Client: The target is a DUF982 domain-containing protein from Labrys: MHVHIWSSPVRLKNGAGQPRIIATTEEAANFLLLNWPIETGEKFVEARRACLDVVNGIRPPDDARQAFIDACEEAGLSVVS

The starting antibody Fv, numbered sequentially along each chain, is: VH: QVQLVQSGSELKKPGASVKVSCKASEYTFTNYNINWVKQAPGQGFEWMGWIDADLEKATYAQGFTGRFVFSLDTSVSTAYLQISSLKAEDTATYYCANLTDRGLEYWGQGTTVTVSS VL: DVVMTQTPPSLPVNPGEPASISCRSSQSVLFSEGDTMLHWYLQKPGQSPQLLIYKASNRFSGVPDRFSGSGSGTDFTLKISWVEAEDVGVYFCSQTNQKPITFGGGTKLEIK

A model of the two together, with the target as the first chain:
Amino acid sequence: MHVHIWSSPVRLKNGAGQPRIIATTEEAANFLLLNWPIETGEKFVEARRACLDVVNGIRPPDDARQAFIDACEEAGLSVVS
Amino acid sequence: QVQLVQSGSELKKPGASVKVSCKASEYTFTNYNINWVKQAPGQGFEWMGWIDADLEKATYAQGFTGRFVFSLDTSVSTAYLQISSLKAEDTATYYCANLTDRGLEYWGQGTTVTVSS
Amino acid sequence: DVVMTQTPPSLPVNPGEPASISCRSSQSVLFSEGDTMLHWYLQKPGQSPQLLIYKASNRFSGVPDRFSGSGSGTDFTLKISWVEAEDVGVYFCSQTNQKPITFGGGTKLEIK
Repeated sequence: MHVHIWSSPVRLKNGAGQPRIIATTEEAANFLLLNWPIETGEKFVEARRACLDVVNGIRPPDDARQAFIDACEEAGLSVVS
Repeated sequence: QVQLVQSGSELKKPGASVKVSCKASEYTFTNYNINWVKQAPGQGFEWMGWIDADLEKATYAQGFTGRFVFSLDTSVSTAYLQISSLKAEDTATYYCANLTDRGLEYWGQGTTVTVSS
Repeated sequence: DVVMTQTPPSLPVNPGEPASISCRSSQSVLFSEGDTMLHWYLQKPGQSPQLLIYKASNRFSGVPDRFSGSGSGTDFTLKISWVEAEDVGVYFCSQTNQKPITFGGGTKLEIK
């Protein structure tokens, strides 16, 4: 099974603990599905679509990375580099 | 593999509070979320919201944004549901459940809260 | 919210007969190709729900092959090819494609 690895991971703030690491399109898609803190949003919808497009070979993996970051900002999740 | 063990059933008077616990058996579970689900007697299920154990962030469904608080003690892999100012309509069985890509896959055994005067 | 409409609400059957339960979603629950986020549960009397079918058609571990799920888009069906006494309980469909997670109203399966 092919995994769509990003050029660099996205790190999400996790209280005082270690950051939550999202490094692939598949991980991002699962996070959007399973662990998303808001019901929906414009950037959330785009992120889900970008992940699907990447998995289907329509878009490069880093398109999903950027869309995921934008969705995190919309949802109030703190992205830390 | 993942087992969710809930605290025992409770009989409460209106205006009291209750705190239901949900202990997870696996400490290495990578998708660490706890969803809470209400089932009133003879009724279907109502999703109450969830808490992300890694980010320690709770999300509440509409209708559960007031008297309901989700919390964690990550040191013992336990989630909590606290209901304050109990009303008769809070009489229900409350389930914790873990969400996977196969749906709500792992369920606790349920905790029945009965609110009566 | 995705509204899940389940029929029938009550389903009396004779042992050995087939049973069929319908679930309709108010919008698509397709996450990706092959990942339709529609699941079926059985709640036996006095028990917590147990997963039967996930992603519309996949039997969960330990579920007998007389249970099958089908459907796509917004219309889904759970079938029991022959009903046994142990199948008594309430069946629920649920979608997890988006929050809030929503459930069908349930179908109470009873032996006639």

Consultant: All structures and binding outcomes here are model predictions, so experiments might show something different.

Client: The first round is H:K57I, in the binder's CDR-H2. What happens?

Consultant: Predicted affinity is higher, and this becomes the working design. The lysine rests against target P37, whereas the isoleucine finds no lasting partner. The binder shifts, and H:D54 loses its salt bridge to target R20, so the contacts don't explain the gain.

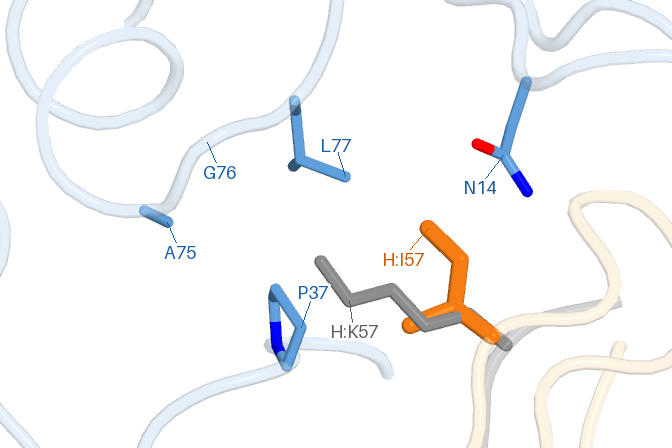
H:K57I, with the old side chain gray, the new one orange, and target N14, P37, A75, G76 and L77 blue. Each close-up shows one of several predicted models, with close polar atoms joined by dashes; the discussion ignores those that don't recur across predictions.

Client: What about H:N31I, in CDR-H1?

Consultant: It is inferior by the score and is dropped. Neither the polar asparagine nor the hydrophobic isoleucine holds a contact here. The binder moves, bringing H:L55 against target L12 and H:E56 against target G17, which leaves the decline unexplained.

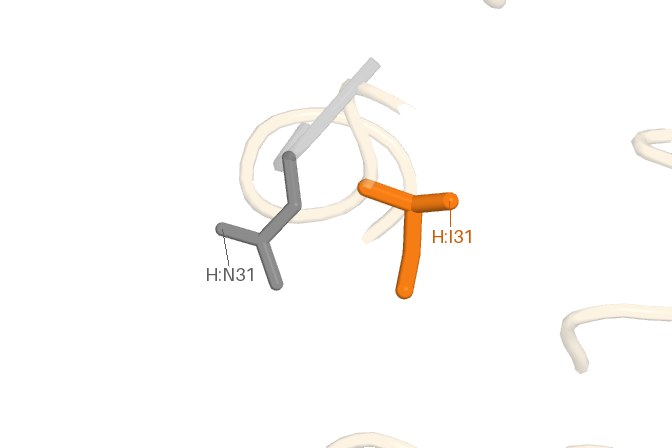
H:N31I, with no target residue near enough to draw.

Client: And H:L55I/H:I57K/L:F31Y, across CDR-H2 and CDR-L1?

Consultant: Predicted affinity is lower, so the working design stays. None of the old residues has a steady contact. In the altered pose, H:I55 meets target N14 and H:K57 returns to target P37, while L:Y31 lies against target A29, L33 and R48 and hydrogen-bonds to the A29 backbone. More contacts need not mean a better design. Undoing the first swap may contribute, but that isn't isolated.

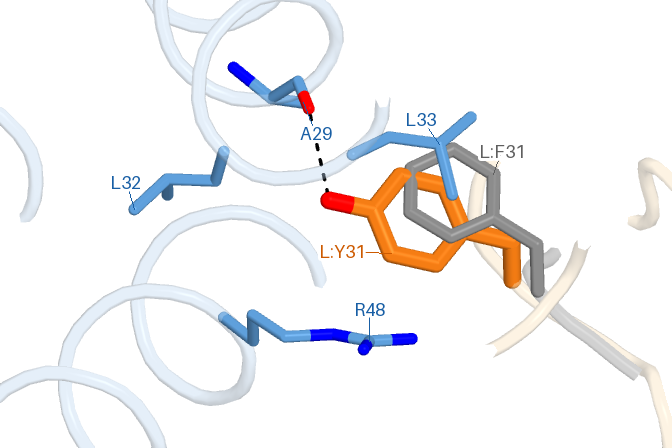
L:F31Y beside target A29, L32, L33 and R48.

Client: How does H:D52P/H:L55G/L:F31Y fare, in the same loops?

Consultant: It is far inferior by the score. The replaced residues have no firm hold on the target, yet the variant cannot be placed reliably. Proline restricts a backbone and glycine loosens it, so together they may distort CDR-H2.

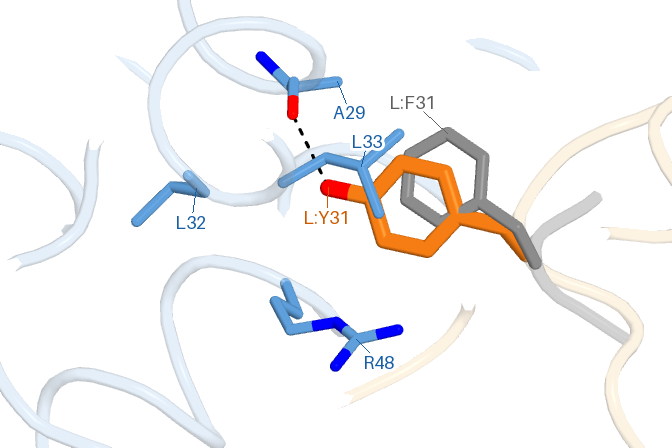
L:F31Y, shown with target A29, L32, L33 and R48.

Client: What does H:D54Y/H:L55H/L:F31L do?

Consultant: Predicted affinity is much lower. There are no steady contacts to lose at these positions, and no dependable binding arrangement emerges. Replacing an acid and a leucine in CDR-H2 with rings might fit poorly, but the smaller CDR-L1 side chain could also matter.

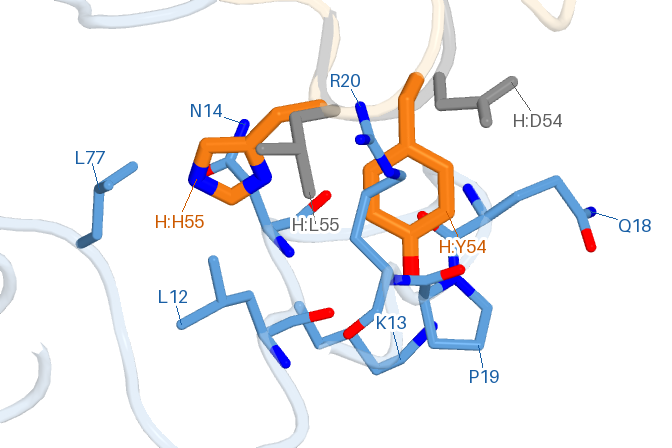
H:D54Y/H:L55H laid onto the earlier design's pose, near target L12, K13, N14, Q18 and R20.

Client: Next is H:D54Y/L:S32R/L:P100N, in CDR-H2, CDR-L1 and CDR-L3.

Consultant: By the score, it is far inferior. None of the original residues engages the target consistently, and the variant's placement is uncertain. H:D54Y recurs from the previous round, which makes it suspect, though the added arginine or lost proline could be responsible.

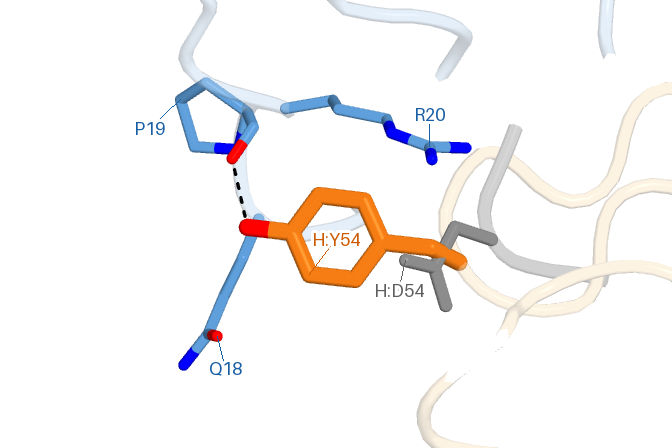
H:D54Y near target Q18, P19 and R20.

Client: And H:L55D/L:F31E/L:K99L, in those same three loops?

Consultant: Predicted affinity is far lower, so the working design still carries only H:K57I. L:K99 grazes target L33, L34, W36 and E39, while the other two lack stable contacts. The variant has no trustworthy pose. Trading two hydrophobic residues for acids may be costly, as may removing a positive charge near target E39.

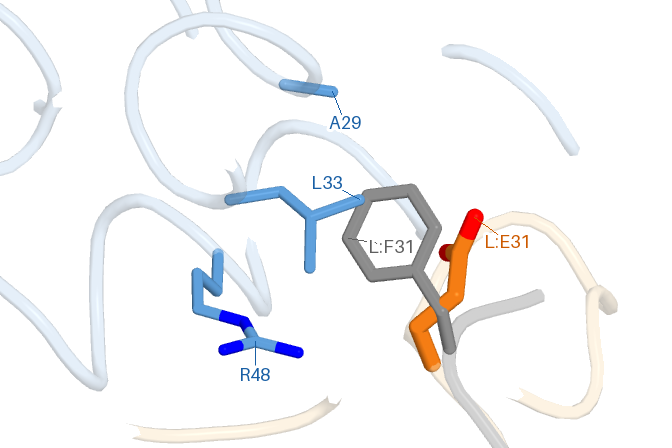
L:F31E laid onto the earlier design's pose, beside target A29, L33 and R48.

Client: What comes of H:Y32G/H:I57K/L:K99R?

Consultant: It is inferior by the score and is set aside. In CDR-H1, H:G32 brushes target R20 and N35, where the tyrosine has no steady partner. H:K57 regains target P37 and hydrogen-bonds to the target A75 backbone. L:R99 turns the lysine's glancing contacts into hydrogen bonds with the backbone of target L34 and W36. As the binder shifts, H:D54 pairs with target R20 and L:M37 meets target L33. These gains don't account for the decline.

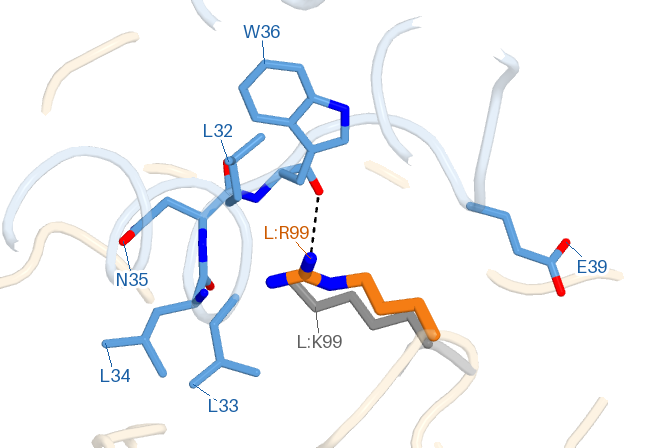
L:K99R among target L32, L33, L34, N35, W36 and E39.

Client: What about L:M37Y alone, in CDR-L1?

Consultant: Predicted affinity is essentially unchanged, and the swap isn't adopted. The tyrosine leans on target L33, which the methionine doesn't steadily reach. A ring suits a leucine neighbor, but brings no clear benefit here.

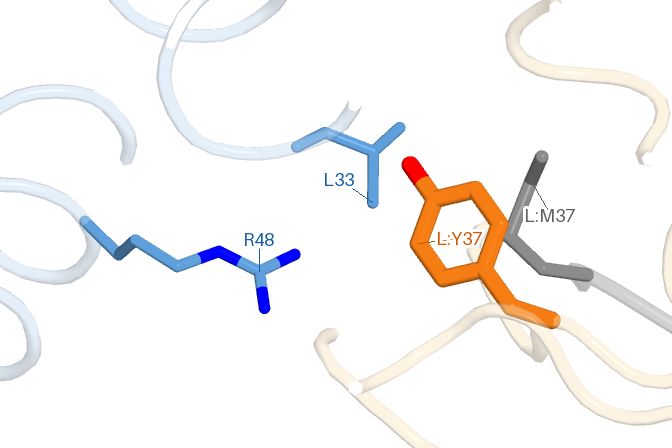
L:M37Y beside target L33 and R48.

Client: How about L:F31W/L:T96I/L:N97F, in CDR-L1 and CDR-L3?

Consultant: This is superior by the score and becomes the working design. Previously, none of these positions holds a contact. Now L:W31 sits against target L32, L33, F44 and R48, with a backbone hydrogen bond to R48. L:F97 also presses on that arginine, and L:I96 skims target L33 and L34. In the new pose, H:D52 and H:D54 both form salt bridges with target R20, and H:L55 meets target L12.

Broad rings plausibly suit the leucines and the arginine's flat charged group, though no single swap can take the credit.

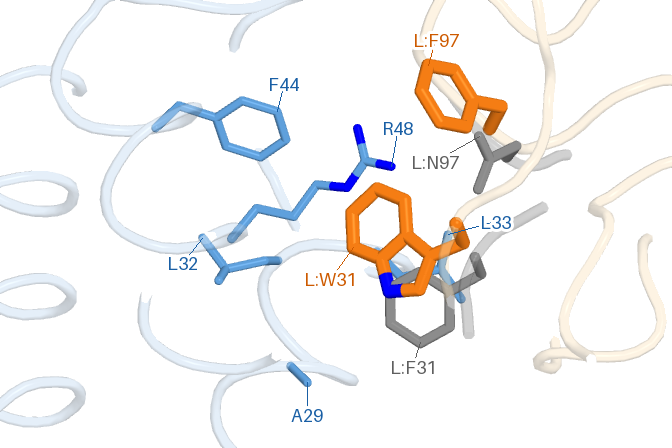
L:F31W/L:N97F with target A29, L32, L33, F44 and R48.

Client: From there, what does H:T30D/L:W31E do?

Consultant: Predicted affinity is much lower, so neither swap stays. In CDR-H1, neither H:T30 nor H:D30 engages the target. L:E31 only grazes target L33 and R48, giving up the tryptophan's broad packing. L:F97 trades packing against target R48 for a backbone hydrogen bond, and L:L30 loses its own backbone bond to that arginine. This patch seems to prefer a large nonpolar surface to a complementary charge.

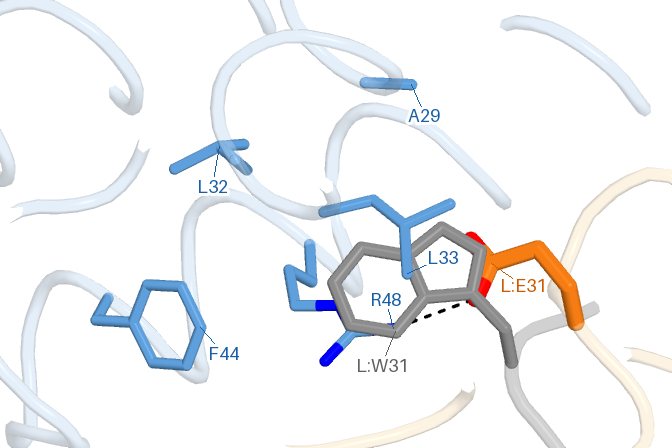
L:W31E with target A29, L32, L33, F44 and R48.

Client: And H:Y32G/L:M37Y?

Consultant: Predicted affinity is higher, and both swaps join the working design. H:Y32 lightly touches target N35, and the glycine lightly touches both N35 and R20. L:Y37 keeps the contact that methionine now makes with target L33. H:N31 gains a backbone hydrogen bond to target R20, and H:D54 packs against that arginine. L:W31 exchanges target L32 and L33 for C51, while L:L30 loses its backbone bond to target R48.

Removing the bulky ring may let CDR-H1 settle closer. L:M37Y alone is neutral in the ninth round, but on a different background, so the credit stays shared.

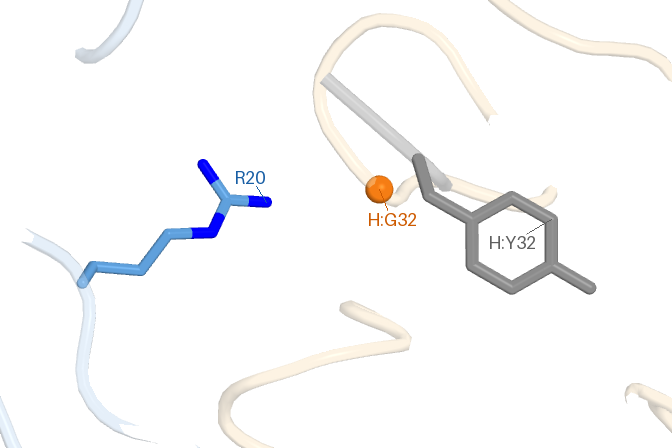
H:Y32G near target R20.

Client: What happens with H:T59I, in CDR-H2?

Consultant: By the score it is inferior, and threonine stays. Both side chains rest on target P37, but H:W50 loses target W36 and H:E56 loses target G17. The larger, wholly nonpolar residue may nudge its neighbors out of place.

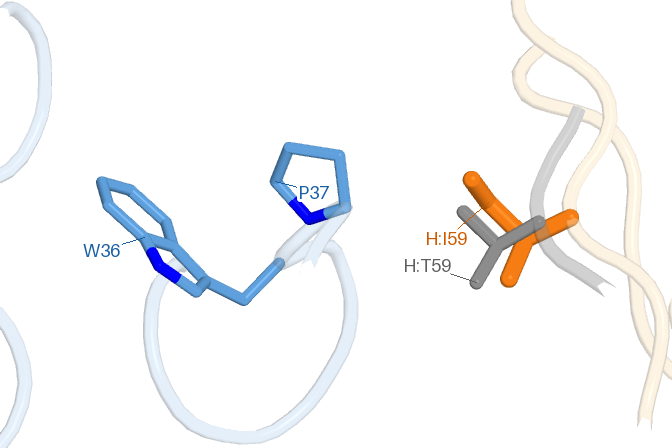
H:T59I beside target W36 and P37.

Client: And H:D52Q, in the same loop?

Consultant: Predicted affinity is lower. The aspartate's salt bridge to target R20 gives way to a hydrogen bond and packing with target N35. H:N33, H:D54 and H:L55 gain contacts, but H:N31 loses its backbone bonds to target R20 and N35, and H:W50 loses target W36. A longer, neutral amide apparently can't replace the charge pair, so aspartate stays.

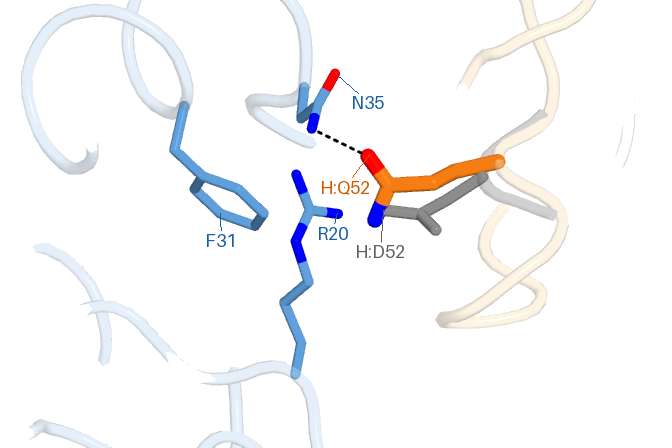
H:D52Q with target R20, F31 and N35.

Client: How does H:N31D/H:L55V/L:S32H compare?

Consultant: It is inferior by the score and isn't kept. H:D31 loses the asparagine's backbone bonds to target R20 and N35 and its packing against L34. H:L55 spans target L12, K13, N14 and R20, with a backbone bond to N14, whereas the shorter valine only rests on N14. Nearby H:D54, H:E56 and H:I57 lose contacts too. L:H32 reaches target L52 and V55, where serine just brushes L52, but the heavy-chain losses probably outweigh that.

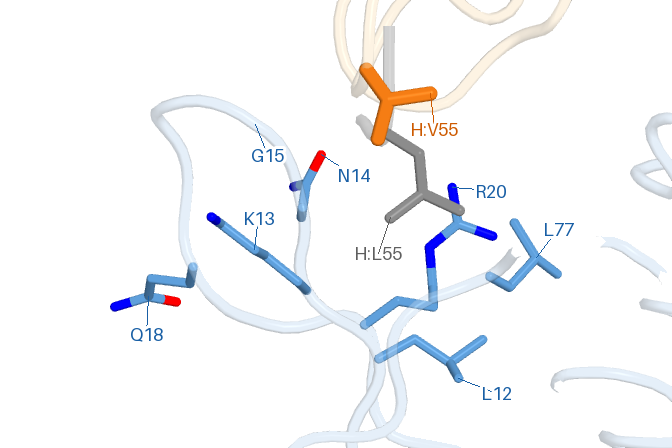
H:L55V among target L12, K13, N14, Q18 and R20.

Client: What about H:D101E/L:Y37H/L:F97L?

Consultant: Predicted affinity is lower, leaving the working design as it is. In CDR-H3, either acid only skims target N30 and L34, with aspartate also near L33. L:H37 retains the tyrosine's contact with target L33. L:L97 keeps the backbone bond to target R48 but loses the ring's packing, which may be the cost. However, L:W31 also loses target C51 while L:K99 gains target E39, so the cause is uncertain.

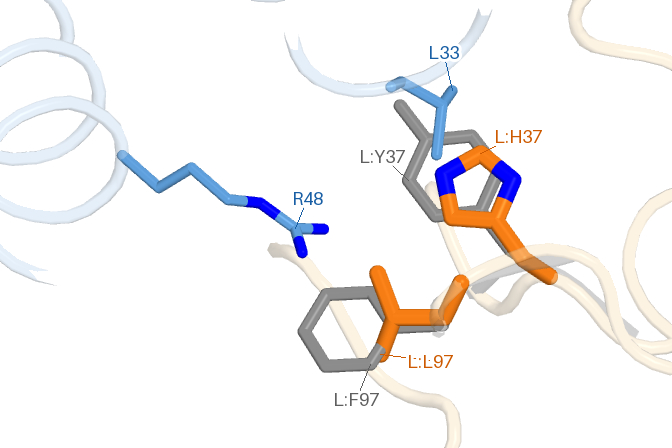
L:Y37H/L:F97L beside target L33 and R48.

Client: And H:T59S/H:L99G/H:T100R, in CDR-H2 and CDR-H3?

Consultant: It is far inferior by the score and is discarded. Beforehand, H:T59 rests on target P37, H:L99 lies against target L34, and H:T100 grazes that leucine. Afterward, no reliable pose is found. Trimming two packing side chains and putting a bulky charge near a leucine could each contribute.

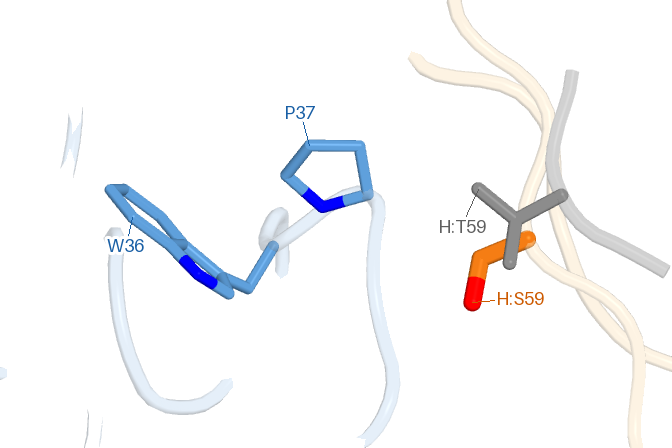
H:T59S beside target W36 and P37.

Client: Which design comes out best overall?

Consultant: The one carrying H:Y32G/H:K57I/L:F31W/L:M37Y/L:T96I/L:N97F. Its predicted affinity is much higher than the starting design's, and its interface is modelled with moderate confidence. Its sequence is: VH: QVQLVQSGSELKKPGASVKVSCKASEYTFTNGNINWVKQAPGQGFEWMGWIDADLEIATYAQGFTGRFVFSLDTSVSTAYLQISSLKAEDTATYYCANLTDRGLEYWGQGTTVTVSS VL: DVVMTQTPPSLPVNPGEPASISCRSSQSVLWSEGDTYLHWYLQKPGQSPQLLIYKASNRFSGVPDRFSGSGSGTDFTLKISWVEAEDVGVYFCSQIFQKPITFGGGTKLEIK

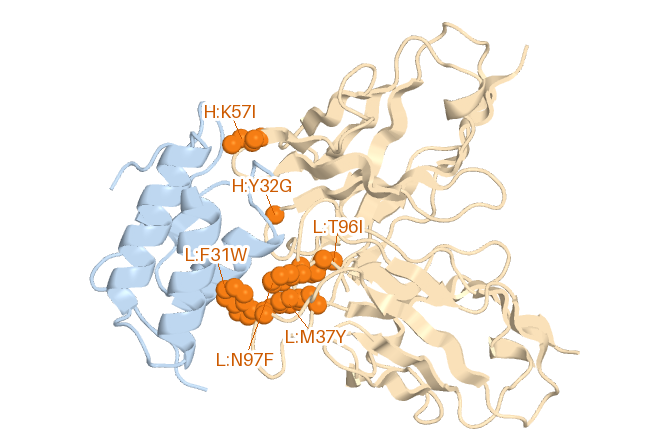
The whole final complex, with the target pale blue, the binder pale orange and the side chains that differ from the start as orange spheres.

Client: So what does this target want from a binder?

Consultant: The predictions favor different treatment for two target arginines. R20 takes salt bridges from the short acids H:D52 and H:D54, plus a backbone bond with H:N31. R48 takes the aromatic rings of L:W31 and L:F97, with the tryptophan extending to target C51 and L52.

Around these, they favor fitted packing: H:L55 across target L12, K13 and N14, H:W50 on target N35 and W36, H:T59 on target P37, H:L99 on target L34, and L:Y37 on target L33. H:I57 is preferred to lysine, and the small H:G32 is favored together with L:Y37.

They argue against an acid in place of L:W31, neutralizing H:D52 or enlarging H:T59. Replacing H:D54, H:L55, H:L99 or L:F97 also looks risky, although that evidence, like the evidence for L:W31, comes only from combined swaps.